# Shaping an antibody Fv against region 4 of Blautia sigma-70

The target is region 4 of sigma-70 from Blautia. Sigma factors direct bacterial RNA polymerase to promoters.

The site is largely helical and rich in charged side chains. The binder, an antibody Fv, lies across one helical stretch and reaches onto the next. Every structure and every effect on binding described here comes from computer prediction, not from laboratory measurement.

Target sequence: MPHGSGGGDLSGYAARMDELERKIIKARYKRIQILKEIRDHIERMEDENEKDVLVYRYIRNMKWEDIAVKMNYRRQHVLRIHGKALINFKM

Starting design: VH: DVQLVESGGGLVQPGGSRKLSCAASGFSIDEAYMHWVRQAPEMGLEWVAYITGYLNIIYYGDTVKGRFTISRDNPKNTLFLQMTSLRSEDTAMYYCARESNDPGGGYDALAYWGQGTSVTVSS VL: NIMLTQSPSSLAVSAGERVTMSCKSTQSLYSRWIGYYILAWYQQKPGQSPKLLIYWASIRASGVPDRFTGSGSGTDFTLTINSVQPEDLAVYYCHQDKGNHTFGGGTKLEIK

Backbone model:
Amino acid sequence: MPHGSGGGDLSGYAARMDELERKIIKARYKRIQILKEIRDHIERMEDENEKDVLVYRYIRNMKWEDIAVKMNYRRQHVLRIHGKALINFKM
Amino acid sequence: DVQLVESGGGLVQPGGSRKLSCAASGFSIDEAYMHWVRQAPEMGLEWVAYITGYLNIIYYGDTVKGRFTISRDNPKNTLFLQMTSLRSEDTAMYYCARESNDPGGGYDALAYWGQGTSVTVSS
Amino acid sequence: NIMLTQSPSSLAVSAGERVTMSCKSTQSLYSRWIGYYILAWYQQKPGQSPKLLIYWASIRASGVPDRFTGSGSGTDFTLTINSVQPEDLAVYYCHQDKGNHTFGGGTKLEIK
């Protein structure tokens, strides 16, 4: 039986579980919104390769090797695009 | 629920300045894309500017860039539009609007609108 | 900038009739990151603020009656009202958010 400070209480446990669930949902919502803001800013960039590298790396969490395969480039070339993309994203 | 109430409009001289306010309730203004959209008398809608919630990324429409500044006061839950170098073409109803940030509630669309505040630029 | 052209500029129909109006963009409105066309439709009744009807080209916003249907793809989009009601008297605007936000010029719907 779960219990709170000083003793077990199913109503207190249920209330604490509801509060935790709300905090988790709020944190996930914030993450989704921040990712949307980043994605929309990337969308306004001019170079399509730079946009793709940023989305694959930071939105889709792909490894560099998998990005290189998907874009049909060598890993080193993807890293060069990435470097340019970071400079242009800050603009 | 979500409410947006604009204020600060009125009559202003050409070349003058005016600061519009949008008081928000039912949500935290720093968690959503907030927009200004205007509508000249008997005309269509024109997007003016937005500011993003968390990262404060700002964009302006071409007709207002350099003259208007969007900002907000998060403790007061209030959005602002500072207008300068006003012209007769800036005469319009100015709406405050919020994008939906709910996956089921209208992504990338202006889901919530205020009633508007009128600005008239005339000598 | 992506431009939106709405047609017709105005139309008049009898209550109960089906209405179709067009919005055409100068570029595709598809977002490969979202998987949808970033086009919305708004209704503005006389003396009122705009109201969101449709987002992502075809998804009805909460509280919007079933008679409103959005469709289309690429650069060509349509708003359909299957059985027009007297309260549908309004100007209808399309709006894109794929590039810098733009609105179409509007289609004015009148009820005979």

Numbering runs sequentially along each chain, not by an antibody scheme. At the start, heavy-chain CDR-H2 surrounds target Glu37, CDR-H3 pairs with target Lys36, and light-chain CDR-L1 reaches target Glu43, Glu48 and Asp52. Each step makes substitutions in the running best and is compared with it.

## The heavy-chain loops and CDR-L1

Step 1. If we swap in heavy-chain Tyr54Asp/light-chain Arg32Lys, does the binder hold the target any differently?

Result: Yes, its predicted hold is far weaker. Heavy-chain Tyr54 rests against target Lys30, Gln33 and Ile34, while light-chain Arg32 forms salt bridges with target Glu48 and Asp52. The variant cannot be placed reliably, so its contacts are unknown. Trading a broad ring for a small acid near Glu37 could be costly, but lysine also has less reach than arginine, and the two effects cannot be separated.

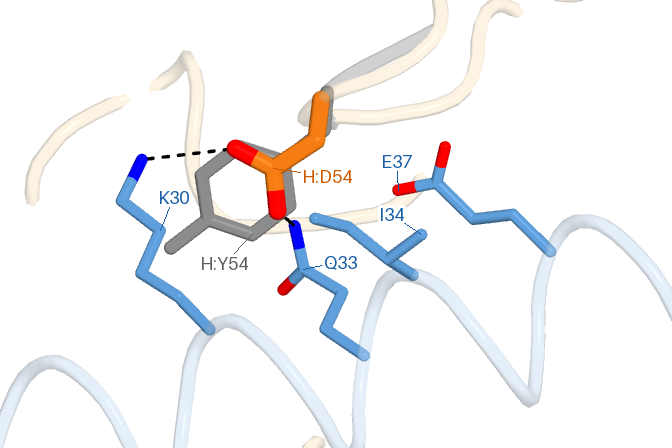
Heavy-chain Tyr54Asp beside target Lys30, Gln33, Ile34 and Glu37, with the old side chain gray, the new one orange and target residues blue. Here and below, any dashes link polar atoms that lie close in one sampled model; a bond that most other predictions lack is treated as absent in the text.

Step 2. Does heavy-chain Pro103Tyr strengthen binding?

Result: No, predicted binding stays about the same. This CDR-H3 proline only grazes target Tyr29, whereas tyrosine lies against both Tyr29 and Ile32. The extra contact brings no clear benefit, and the starting design stays.

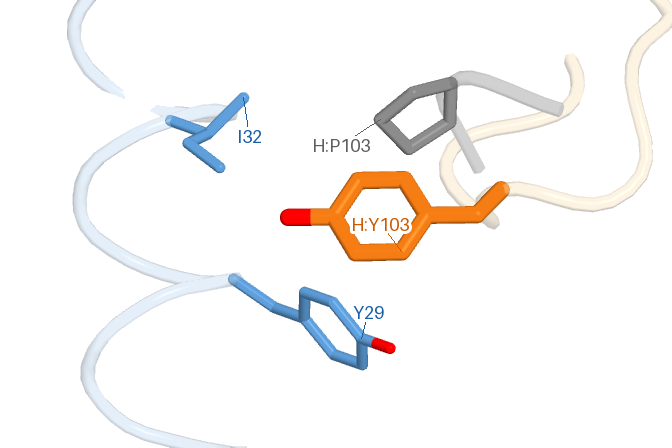
Heavy-chain Pro103Tyr with target Tyr29 and Ile32.

Step 3. Does heavy-chain Asn101Asp strengthen or weaken the complex?

Result: It is predicted to do neither. The CDR-H3 asparagine brushes target Gln33, and the aspartate hydrogen-bonds to target Tyr29. A bond at the edge of the site may be worth little more than the bonds to water it replaces.

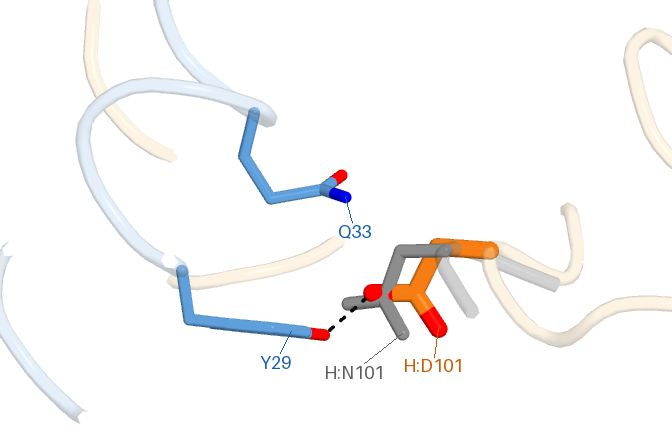
Heavy-chain Asn101Asp with target Tyr29 and Gln33.

Step 4. Does light-chain Trp33Tyr make this a weaker binder?

Result: Not weaker; it is predicted to be stronger, and becomes the running best. In CDR-L1, tryptophan sits against target Arg39 and Val55 and hydrogen-bonds to Glu43. Tyrosine contacts all of these, adds Lys51, and hydrogen-bonds to the side chain and backbone of Asp52. Light-chain Ser31 now bonds to target Glu43, and heavy-chain Leu55 reaches target Met91. The smaller ring may fit better among these side chains.

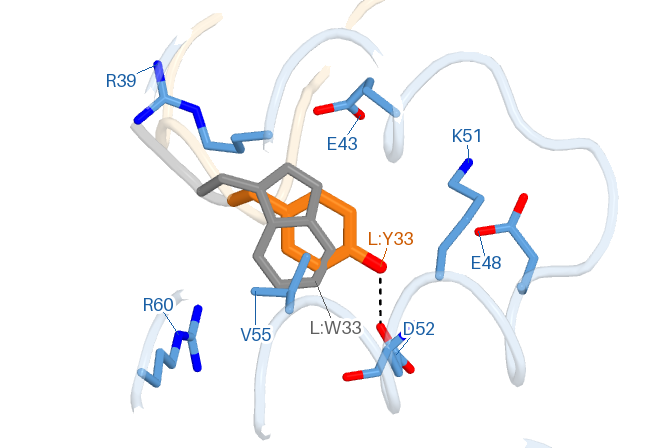
Light-chain Trp33Tyr among target Arg39, Glu43, Lys51, Asp52 and Val55.

Step 5. With heavy-chain Leu110Met/light-chain Tyr33Trp, does the binder's hold change?

Result: Yes, it loses hold in the prediction. Neither leucine nor methionine at heavy-chain 110 makes lasting contact with the target. The restored tryptophan regains its bond to target Glu43 but gives up Lys51 and Asp52. Given step 4, the larger ring is the likely cause, though an indirect effect of methionine remains possible.

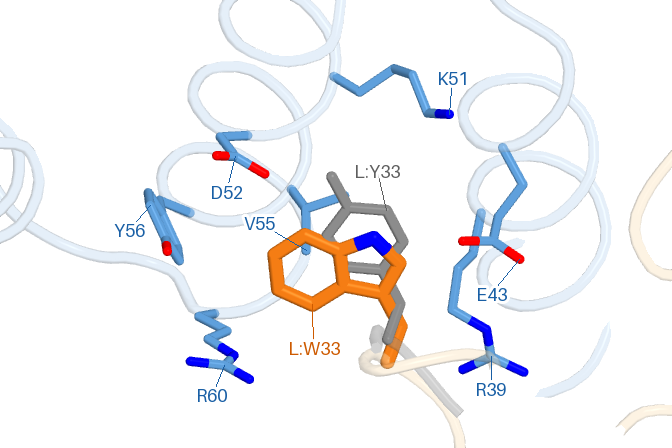
Light-chain Tyr33Trp among target Arg39, Glu43, Lys51, Asp52 and Val55.

Step 6. Does heavy-chain Tyr33Glu/light-chain Ser31Tyr strengthen binding?

Result: No, predicted binding gets much weaker. Heavy-chain Tyr33, in CDR-H1, leans on target Glu37 and hydrogen-bonds to Asp40, while light-chain Ser31 bonds to target Glu43. No dependable bound structure emerges for the variant. A glutamate could be repelled by those target acids, and a tyrosine could crowd the serine's space; either or both may be responsible.

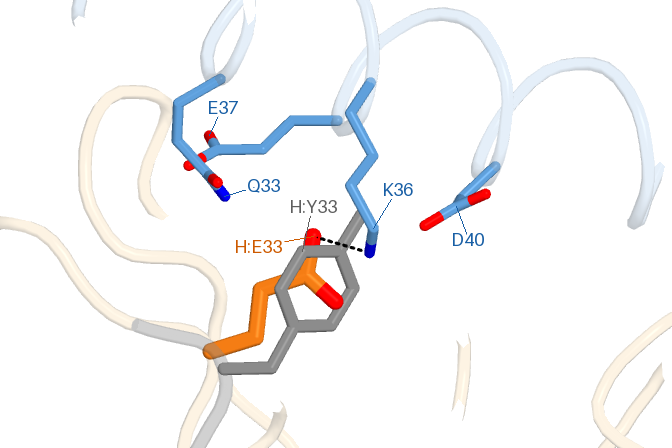
Heavy-chain Tyr33Glu near target Gln33, Lys36, Glu37 and Asp40.

Step 7. Does heavy-chain Thr52Ser make the complex stronger or weaker?

Result: Neither, according to the model. Serine keeps this CDR-H2 threonine's hydrogen bond and close contact with target Glu37. Nearby packing by heavy-chain Tyr50 and Ile57 thins a little, but the methyl group appears dispensable. Threonine stays.

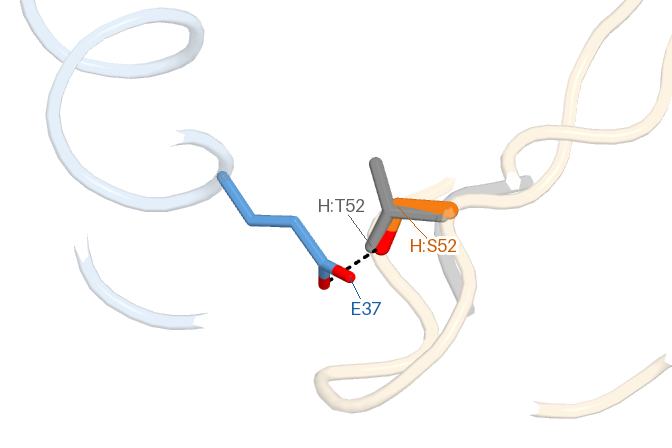
Heavy-chain Thr52Ser with target Glu37.

Step 8. Is the binder weaker with light-chain Tyr33Phe?

Result: Not weaker, just about equivalent in predicted binding. Phenylalanine loses the hydrogen bonds to target Asp52 but still nestles against Arg39, Glu43, Lys51 and Val55. This suggests that the gain in step 4 owes more to the ring's size and fit than to its hydroxyl. The running best keeps tyrosine.

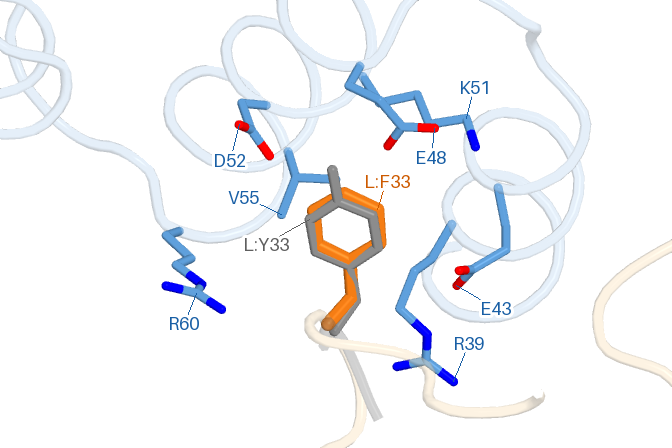
Light-chain Tyr33Phe among target Arg39, Glu43, Lys51, Asp52 and Val55.

Step 9. If we swap in heavy-chain Asp102Ala, does the binder hold on any differently?

Result: Not really; the predicted hold is much as before. The CDR-H3 aspartate only skims target Tyr29, and alanine makes no consistent contact, so there seems to be little to lose.

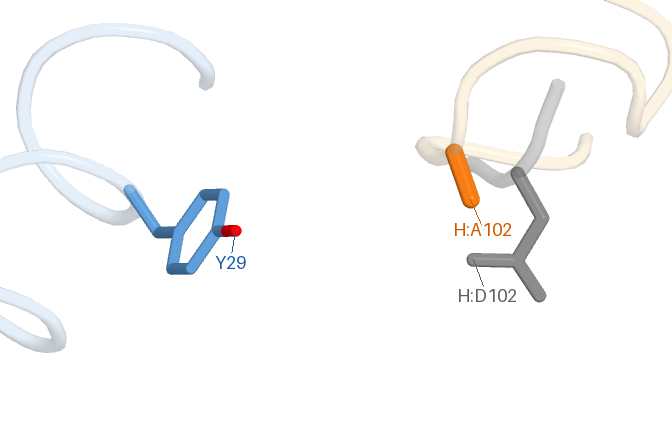
Heavy-chain Asp102Ala near target Tyr29.

Step 10. Does heavy-chain Thr52Ser/light-chain Tyr33Phe strengthen binding?

Result: No, computed binding stays about level, as it does with each alone. Serine again bonds to target Glu37, and phenylalanine keeps the ring contacts without the bonds to target Asp52. Heavy-chain Tyr50 also lets go of target Arg44 at no evident cost. Neither substitution is kept.

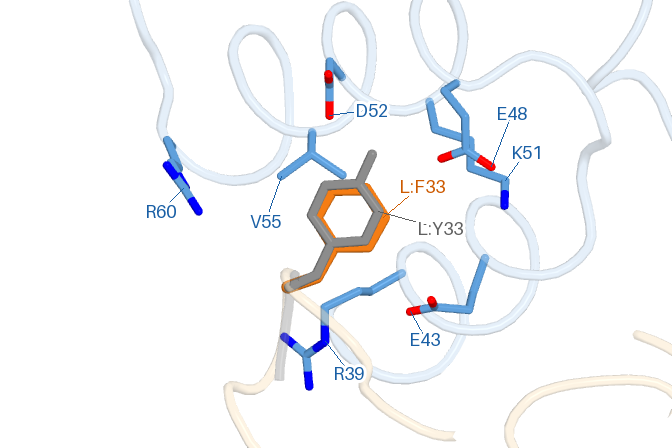
Light-chain Tyr33Phe, here paired with heavy-chain Thr52Ser, among target Arg39, Glu43, Lys51, Asp52 and Val55.

Step 11. Does heavy-chain Leu55Trp/light-chain Ser31Met strengthen or weaken the complex?

Result: It is predicted to weaken it greatly. Tryptophan touches the same target residues as leucine (Ile34, Glu37, Ile38 and Met91), but neighboring heavy-chain Tyr54 loses its packing on target Lys30, Gln33 and Glu37. Methionine trades the serine's hydrogen bond to target Glu43 for packing against Arg39 and Glu43, and light-chain Arg32 ends up near the like-charged target Lys51. Added bulk may be shifting both loops, though neither substitution can be singled out.

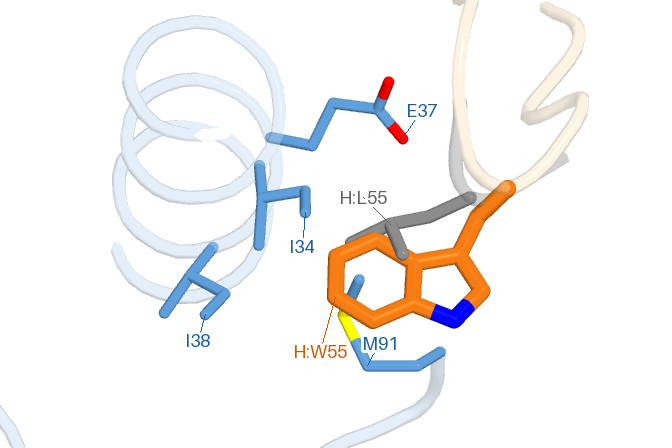
Heavy-chain Leu55Trp with target Ile34, Glu37, Ile38 and Met91.

## The light chain around target Glu43, Arg44 and Asp52

Step 12. Does light-chain Ile38Tyr/Asp97Ser make this a weaker binder?

Result: No, a stronger one by prediction, and it becomes the running best. Isoleucine at light-chain 38 has no stable contact, whereas tyrosine reaches target Glu43, lying against it and forming a hydrogen bond. Serine in CDR-L3 gives up the aspartate's salt bridge with target Arg44, which gains a bond to the backbone of light-chain Gly99. Neutral hydrogen bonds may suit this spot, but the credit belongs to the pair.

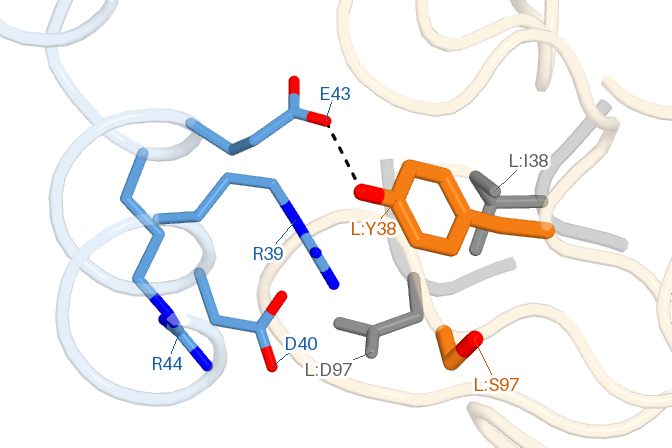
Light-chain Ile38Tyr/Asp97Ser near target Arg39, Asp40, Glu43 and Arg44.

Step 13. If we swap in light-chain Arg32Ile, does the hold on the target change?

Result: Yes, the modelled hold loosens. Arginine's salt bridges with target Glu48 and Asp52 vanish, and isoleucine finds no lasting contact in their place. Light-chain Tyr33 also loses its bond to the backbone of target Asp52. As a lone substitution, this is good evidence that arginine helps at this acidic patch, probably through both charge and reach.

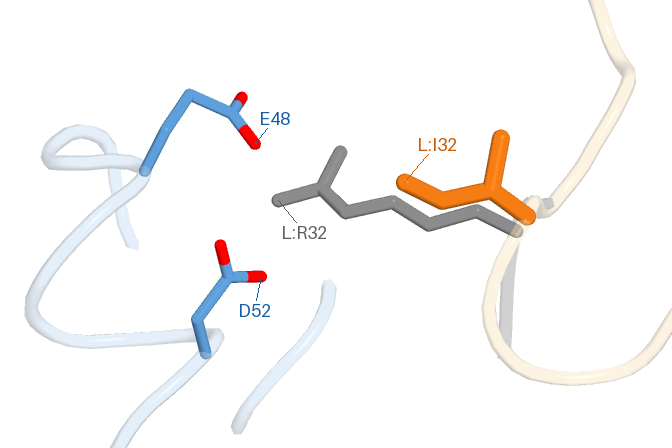
Light-chain Arg32Ile with target Glu48 and Asp52.

Step 14. Does heavy-chain Asn101Asp/light-chain Asn100Thr strengthen binding?

Result: No, binding is predicted to get weaker. Heavy-chain 101 merely shifts from brushing target Gln33 to brushing Tyr29. Light-chain Asn100 hydrogen-bonds to target Arg44, which the shorter threonine hardly reaches. New bonds from CDR-H1 to target Lys26, Tyr29 and Lys36 do not make up the difference. Since Asn101Asp is neutral in step 3, suspicion falls on threonine, although that comparison uses an earlier design.

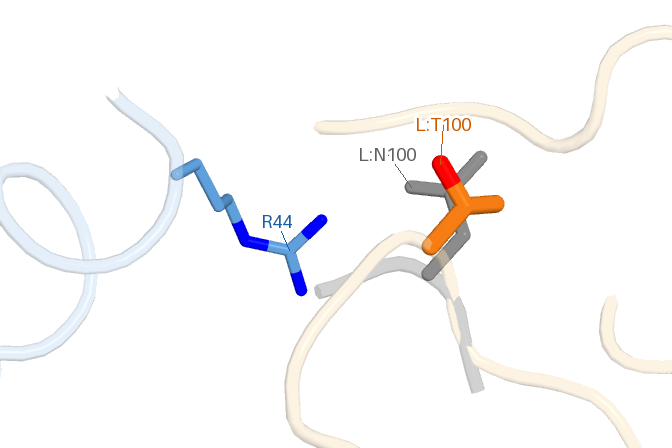
Light-chain Asn100Thr with target Arg44.

## CDR-H2 and CDR-H3

Step 15. Does heavy-chain Asn56Gly strengthen or weaken the complex?

Result: Neither, in the prediction. Asparagine and glycine both make only glancing contact with target Glu37, so this side chain appears to contribute little. Asparagine stays.

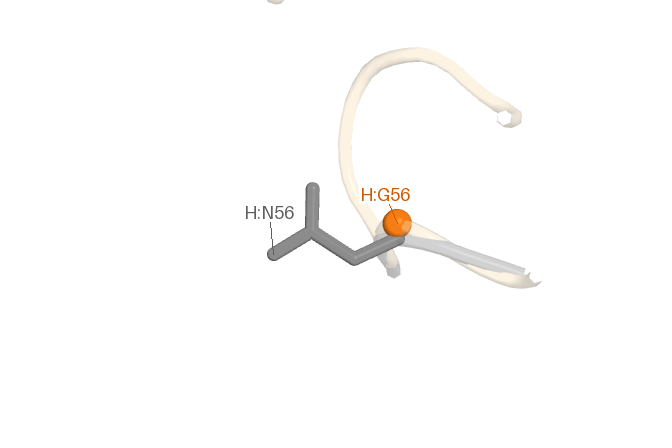
Heavy-chain Asn56Gly, with no target residue close enough to be drawn.

Step 16. Does heavy-chain Ile57Pro/Asp108Glu leave us with a weaker binder?

Result: Yes, a weaker one by prediction. Isoleucine covers target Glu37, His41 and Met91, while proline keeps only Met91, and heavy-chain Tyr59 loses its packing on His41. Glutamate retains the aspartate's salt bridge with target Lys36 and adds one with Arg39, but still sits near the like-charged Asp40. Lost packing around target His41 is a plausible cause, though neither substitution is tested alone.

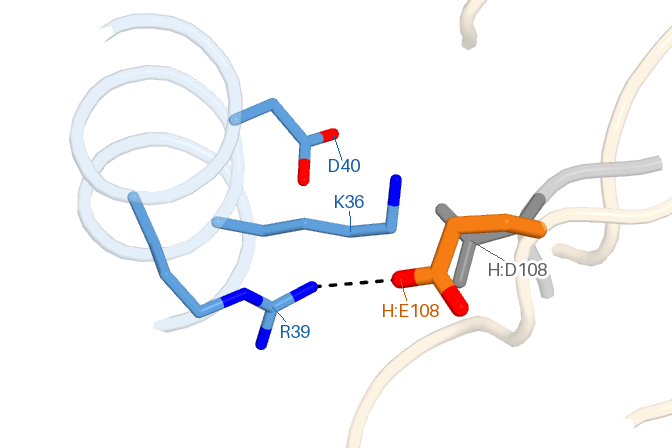
Heavy-chain Asp108Glu with target Lys36, Arg39 and Asp40.

Step 17. If we swap heavy-chain Pro103Tyr into this running best, does it hold on any differently?

Result: Not really; the computed hold is about the same. Proline by now rests against target Tyr29, and tyrosine simply does likewise. As in step 2, the larger ring earns nothing clear, and proline stays.

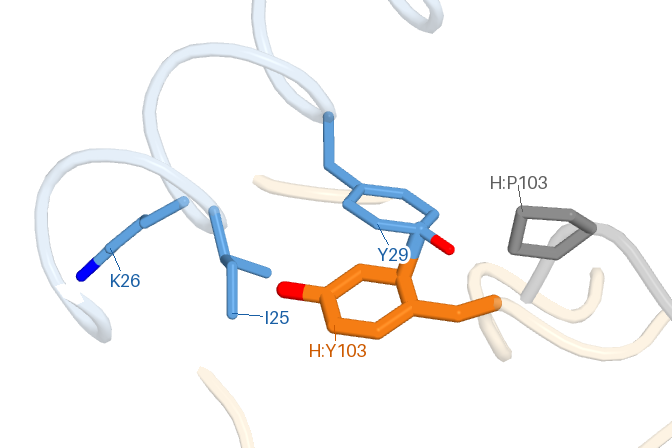
Heavy-chain Pro103Tyr near target Ile25, Lys26 and Tyr29.

## The whole interface

The best design overall comes from step 12 and carries light-chain Trp33Tyr/Ile38Tyr/Asp97Ser, with the heavy chain unchanged. It is predicted to bind far better than the starting design, and its modelled interface is moderately confident.

Final design: VH: DVQLVESGGGLVQPGGSRKLSCAASGFSIDEAYMHWVRQAPEMGLEWVAYITGYLNIIYYGDTVKGRFTISRDNPKNTLFLQMTSLRSEDTAMYYCARESNDPGGGYDALAYWGQGTSVTVSS VL: NIMLTQSPSSLAVSAGERVTMSCKSTQSLYSRYIGYYYLAWYQQKPGQSPKLLIYWASIRASGVPDRFTGSGSGTDFTLTINSVQPEDLAVYYCHQSKGNHTFGGGTKLEIK

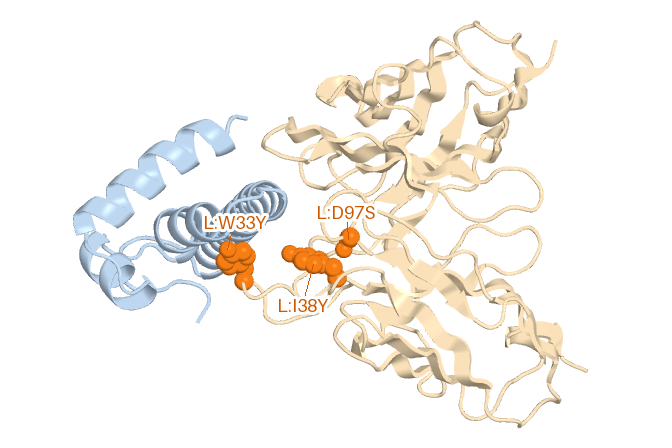
The final complex, with the target pale blue, the binder pale orange and side chains that differ from the start as orange spheres.

## What this target wants from a binder

On the light chain, the predictions favor a six-membered aromatic ring at 33, tyrosine or phenylalanine, set among target Arg39, Glu43, Lys51 and Val55. They favor arginine at 32, facing target Glu48 and Asp52. Around target Glu43 and Arg44, they favor neutral polar side chains: light-chain Tyr38 and Ser97 as a pair and, less certainly, Ser31 and Asn100.

On the heavy chain, CDR-H2 carries much of the modelled interface. Target Glu37 takes hydrogen bonds from the loop's backbone and from a small hydroxyl side chain at 52, either threonine or serine. Heavy-chain Tyr54, Leu55, Ile57 and Tyr59 cover the helix from target Lys30 to Arg44. Heavy-chain Tyr33 bonds to target Asp40, and heavy-chain Glu99 and Asp108 pair with target Lys36. The substitutions tried at heavy-chain 56 and, singly, at 101 to 103 make little predicted difference.

The predictions argue most clearly against tryptophan at light-chain 33 and a hydrophobic replacement such as isoleucine at light-chain 32. With evidence only from paired substitutions, they also caution against acids in place of heavy-chain Tyr33 or Tyr54, extra bulk at heavy-chain 55 or light-chain 31, and proline at heavy-chain 57.